# Mutating a nanobody against a ketosteroid isomerase-related protein

Target, a ketosteroid isomerase-related protein from Pseudomonadota: MELMAVAKQLVERVRDGDGTRLLDEIYDEDARSIEAWSPEGQDRETRGLDALRGKHAWWDEHMETHAMEVEGPFPHGRDKFALIYQVDATDRSNDQRFQMREVAVYTVADGKITREEFFYDRPG

Starting nanobody, numbered sequentially along the chain: QVQLQESGGGLEQPGGSLRLSCATSGVTYGIYGTGWYRQAPGKQRELVATFLPGGGTEYADFVEGRFTISRDNAKNTVYLQMNGLRPEDTAVYYCHARNVFPRTGKDYDYWGQGTQVTVSS

Predicted complex (target, then binder):
Amino acid sequence: MELMAVAKQLVERVRDGDGTRLLDEIYDEDARSIEAWSPEGQDRETRGLDALRGKHAWWDEHMETHAMEVEGPFPHGRDKFALIYQVDATDRSNDQRFQMREVAVYTVADGKITREEFFYDRPG
Amino acid sequence: QVQLQESGGGLEQPGGSLRLSCATSGVTYGIYGTGWYRQAPGKQRELVATFLPGGGTEYADFVEGRFTISRDNAKNTVYLQMNGLRPEDTAVYYCHARNVFPRTGKDYDYWGQGTQVTVSS
């Protein structure tokens, strides 16, 4: 119940494009966001709501999102769910349009997302 | 809106010292490789000193031990301590930062507006 309520709210907000309120409403203050890879010497993990807000703001500044499709939620155990994202966007820095497909796995505790981890092929 | 703000430039005599500061603010997700470049009139922009992503530092040969890069992570600030200044150090000094977006592997470079360092002859 708690897990799927959080998952449903997340899916609705992603489809509506309302990512900023999402962070304030359903994420834990110390939530972690883990990327599939990073350059050598750089941490794959972003920790805490301020840092996650920075991550979302970075995307908004650098990218024009044309579409964000969501499949799911797919529950796993009692505290996790997965989503599949399909993204169509343009990089504003060079006007290159790109598409990507990724899996995101979320961990929930006490009605809040405490961890999100993204899975995708390493570029290049 | 990654913003790099340099300060600490000015006029010095040969043999003098200056301390440059670069504060990073705004949307700072994924910033790494923060350092200093300089550009003298009629010359190409060149590396002075930088922190490397894997840790450690890199200095241009012309620094010859006179400059030291340091940082205060709590303040998101990188410093360049410049000692033994020479007239040929006269240049605009630029702070530089770099980001890699993991999903595409693409690099993004950010530059400050620069701070003038002038060493009299």

All structures and binding effects described here were computed, not measured.

## Round 1: G to F at position 30

The binder's G30, in CDR1, only grazed target Q42. Replacing it with phenylalanine was expected to enhance affinity, and the mutant became the parent. F30 lay against target E35, S38, P39, Q42 and R44, so the ring probably covered loop surface that glycine had left open.

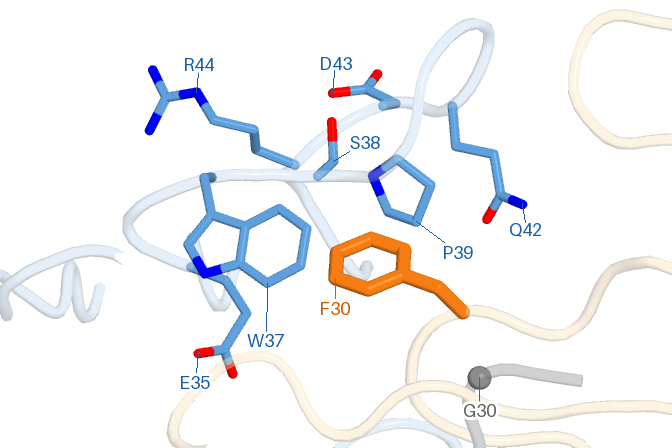
G to F at position 30 near target E35, P39 and R44, with the old residue gray, the new orange and the target blue. Only one of the repeated predictions is pictured each time, with dashes for its possible hydrogen bonds; the text goes by what most predictions agree on, which may be fewer bonds.

## Round 2: I to L at position 31

Binder I31 made a backbone hydrogen bond to target Q42. Leucine was predicted to be harmless but no better, so the parent stayed. L31 lost that bond, which suggests it contributed little.

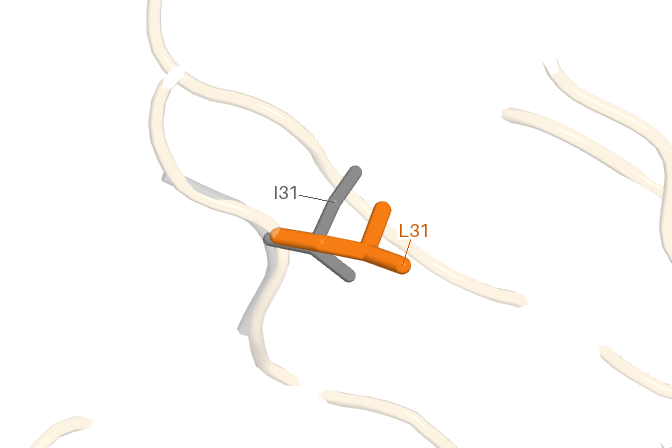
I to L at position 31, with no target residue close enough to draw.

## Round 3: Y to S at position 32, Y to W at 108, Y to Q at 110

Binder Y32 skimmed target Q42. In CDR3, Y108 rested on target W58, H62 and D91 and hydrogen-bonded to D91, while Y110 hydrogen-bonded to W58 and H62. The triple mutant was far less likely to bind, by the model, and was dropped. No reliable pose emerged, and no single mutation could be blamed.

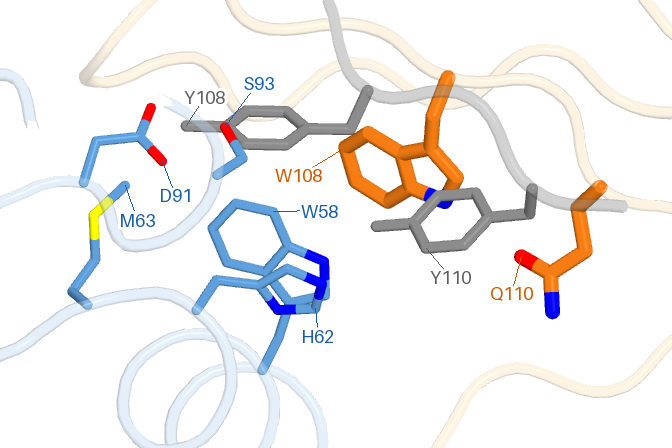
Y to W at position 108 and Y to Q at 110, near target W58, H62 and D91.

## Round 4: T to N at position 28

Binder T28 sat against the target helix at G54, K55 and W58. With asparagine, predicted affinity rose, giving a new parent. N28 itself only brushed target D50 and G54, but binder F30 now reached A51 and I31 reached G54. The benefit may have come from CDR1 rearranging along the helix.

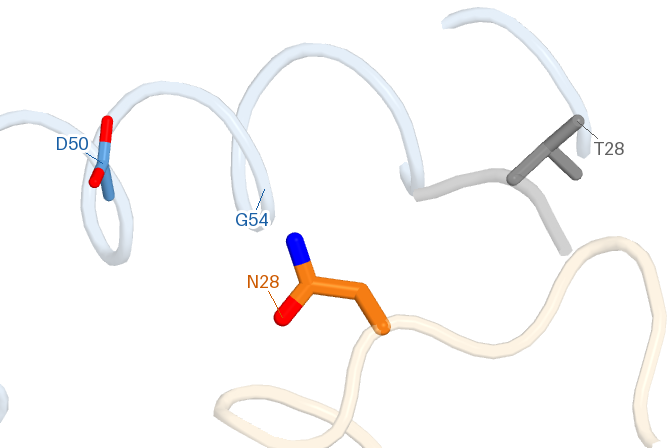
T to N at position 28 near target D50 and G54, with the old binder laid onto the new pose.

## Round 5: N to F at position 28, I to Y at 31, Y to F at 32

Binder N28 made little contact, I31 packed against target G54, K55 and W58, and Y32 touched and hydrogen-bonded to W58. The combination was computed to be unfavorable and was not kept. The pose moved: F28 found no stable partner, Y31 made a backbone hydrogen bond to target Q42, and F32 met P39 and Q42. Losing the helix contacts at 31 and 32 may have contributed.

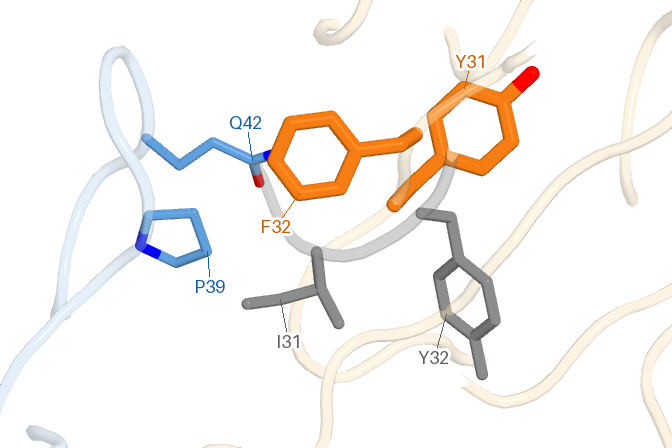
I to Y at position 31 and Y to F at 32 near target P39 and Q42, with the old binder laid onto the new pose.

## Round 6: F to H at position 30, F to I at 101, P to V at 102

Binder F30 touched target D50 and A51. In CDR3, F101 nestled among target W58, W59, M63 and M100, and P102 lay against E35 and W37. Predicted affinity fell sharply, and the parent stood. The model could not place this binder reliably. Losing an aromatic ring from that hydrophobic cluster was one possible cause among the three changes.

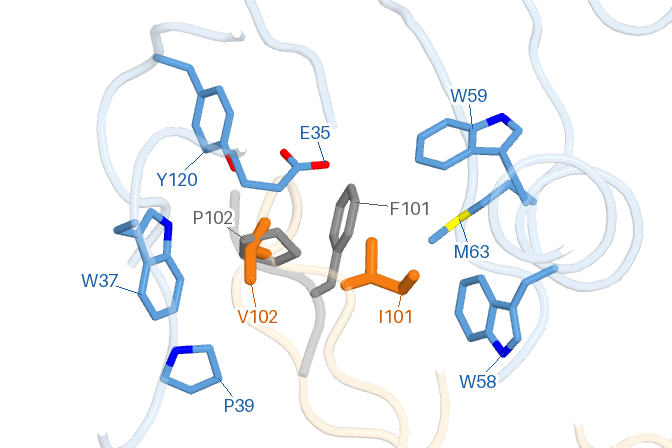
F to I at position 101 and P to V at 102, near target W37, W58, W59 and M63.

## Round 7: V to H at position 27

Binder V27 had no consistent target contact. Histidine was expected to reduce affinity and was rejected. H27 hardly reached target G54, while the pose shifted and binder F30 and I31 lost helix contacts. Any cost was probably indirect.

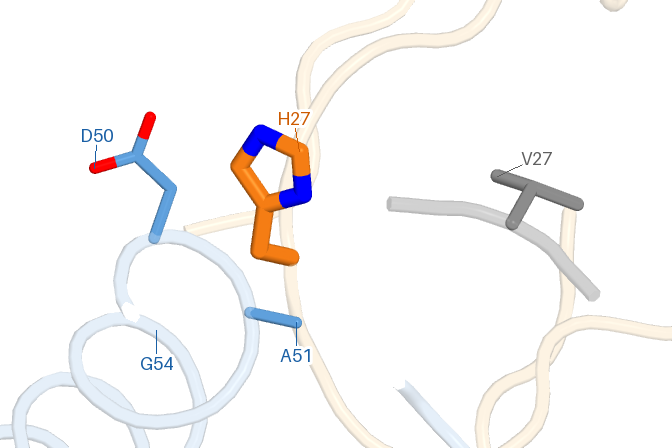
V to H at position 27 near target D50, A51 and G54, with the old binder laid onto the new pose.

## Round 8: F to Y at position 30, I to M at 31, Y to L at 108

Binder F30 and I31 lined the target helix, and Y108 contacted target W58, H62, D91 and S93. Together, the mutations were predicted to be very harmful and were discarded. There was no dependable pose to inspect. Leucine could not have kept the hydrogen bond to D91, though its share of the loss was unknown.

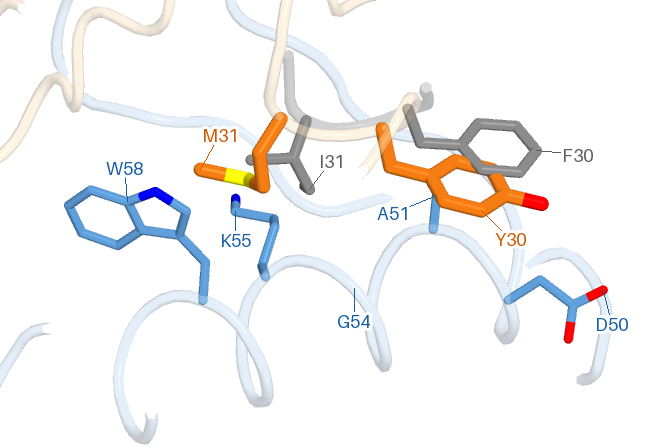
F to Y at position 30 and I to M at 31, near target A51, K55 and W58.

## Round 9: P to N at position 53, K to T at 106, Y to N at 108

Binder P53, in CDR2, rested on target Q42. K106 formed a salt bridge with target D91, to which Y108 also hydrogen-bonded. This set was computed to be strongly unfavorable, leaving the parent in place. In a shifted pose, N53 hydrogen-bonded to the target's D43 backbone and T106 to D91, while N108 scarcely touched W58. The new bonds apparently could not make up for the lost packing and charge pair.

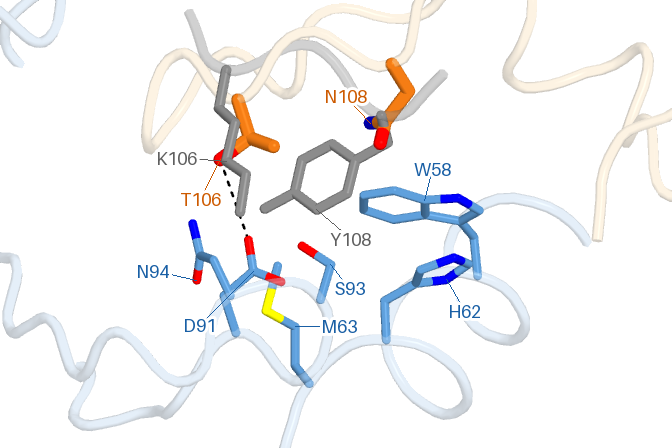
K to T at position 106 and Y to N at 108, near target W58, H62 and D91.

## Round 10: P to S at position 53

This mutation changed only binder P53, the residue lying on target Q42. Predicted affinity dropped steeply, so proline stayed. S53 kept the Q42 contact and added a hydrogen bond to the target's E40 backbone. However, binder V100 lost target W37 and Y108 lost S93, hinting that CDR3 fitted less well.

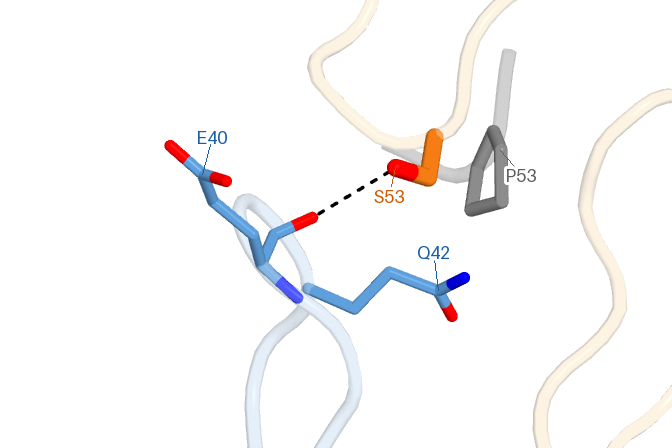
P to S at position 53 near target E40 and Q42, with the old binder laid onto the new pose.

## Round 11: R to K at position 103

Binder R103, in CDR3, formed salt bridges with target E35 and E102 and packed against M100 and Y120. Lysine left predicted affinity essentially unchanged and was not adopted in this round. K103 kept those contacts, suggesting that either long, positive side chain suited the acidic site.

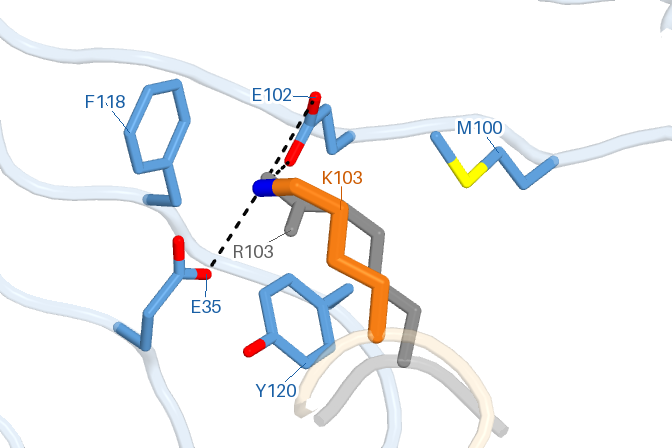
R to K at position 103, near target E35, M100, E102 and Y120.

## Round 12: V to H at position 100

Binder V100 sat against target W37 and P39. Histidine made the design much less likely to bind, by the model, and was set aside. H100 touched the same residues, so its contacts did not explain the loss. A larger, more polar ring may have suited this nonpolar spot poorly.

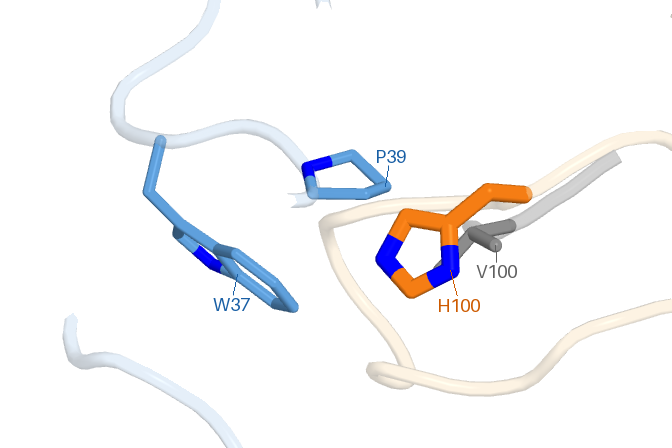
V to H at position 100, near target W37 and P39.

## Round 13: Y to K at position 32, P to G at 53, R to K at 103

Binder Y32 hydrogen-bonded to target W58, P53 touched Q42, and R103 paired with E35 and E102. The three mutations were together predicted to be helpful, and all passed into the new parent. K32 and G53 made only glancing contact, and K103 kept both salt bridges. The pose shifted, bringing binder N28 onto target W58 and Y29 onto K55 and W58. Since K103 alone had been neutral, the gain probably involved position 32, position 53 or both.

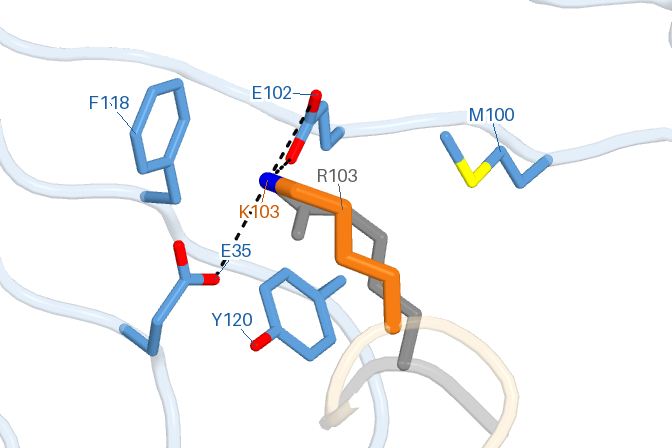
R to K at position 103, with target E35, E102, F118 and Y120.

## Round 14: Y to F at position 29

Binder Y29 lay against target K55 and W58. Removing its hydroxyl was computed to be neutral, and tyrosine remained. F29 kept both contacts, so the ring seemed sufficient.

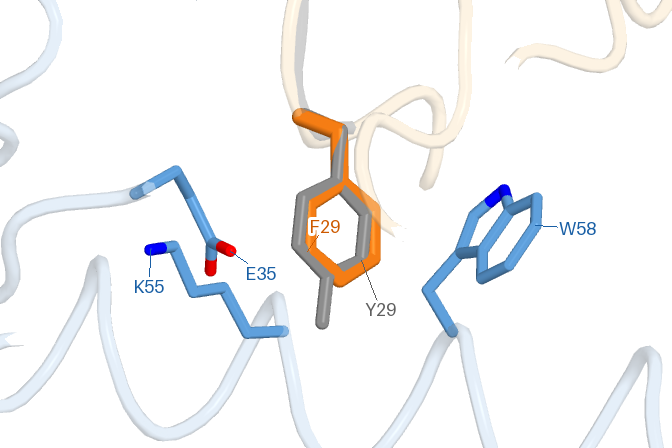
Y to F at position 29, near target E35, K55 and W58.

## Round 15: Y to F at position 108

Binder Y108 packed against target W58, H62, D91 and S93, with a hydrogen bond to D91. Removing this hydroxyl was expected to reduce affinity greatly, and the mutation was rejected. F108 still touched W58 and H62 but lost D91 and S93. The hydroxyl probably anchored CDR3 to the aspartate, consistent with the large predicted losses in all the combinations that had replaced Y108.

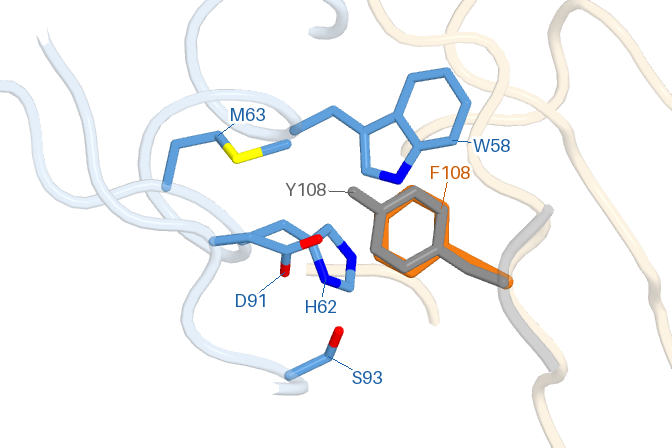
Y to F at position 108, near target W58, H62, D91 and S93.

## Round 16: G to I at position 26

Binder G26, in CDR1, lightly touched target W58. With isoleucine, predicted affinity fell, so glycine was retained. I26 made no lasting contact, and its branched side chain may have restricted the loop's shape.

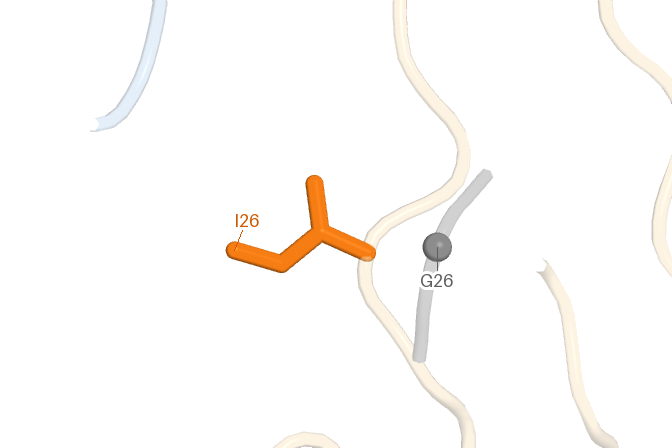
G to I at position 26, with the old binder laid onto the new pose and no target residue close enough to draw.

## What the target wants from a binder

The best design was the parent from round 13, carrying N28, F30, K32, G53 and K103. It had a confidently modelled interface and was predicted to bind far better than the starting nanobody.

Final sequence: QVQLQESGGGLEQPGGSLRLSCATSGVNYFIKGTGWYRQAPGKQRELVATFLGGGGTEYADFVEGRFTISRDNAKNTVYLQMNGLRPEDTAVYYCHARNVFPKTGKDYDYWGQGTQVTVSS

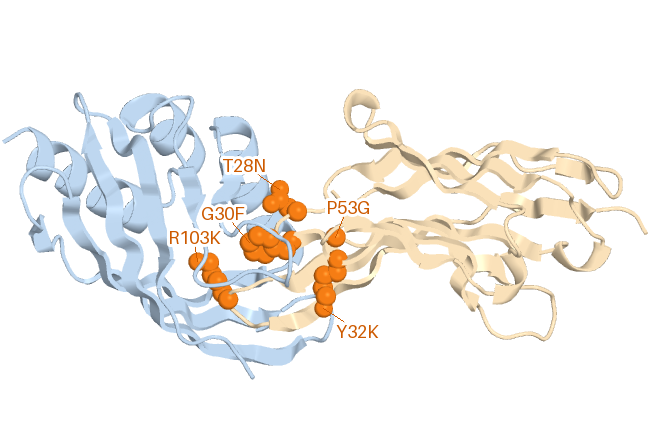
The final complex, with the target pale blue, the binder pale orange and the side chains that differ from the start as orange spheres.

The predictions favored an interface carried by CDR3. They called for tyrosine at binder position 108, with its ring on target W58 and H62 and its hydroxyl on D91. They accepted lysine or arginine at 103, facing target E35 and E102, and preferred valine to histidine at 100, against W37 and P39. Binder F101, P102 and Y110 also held persistent contacts, although none was tested alone.

In CDR1, the predictions favored phenylalanine over glycine at 30 and asparagine over threonine at 28, and allowed tyrosine or phenylalanine at 29, against target K55 and W58. K32 and G53 were supported only in combination.

The changes to avoid, by the model, were replacing Y108, placing histidine at 100 or serine at 53, and adding bulk at 26 or 27 without gaining contact.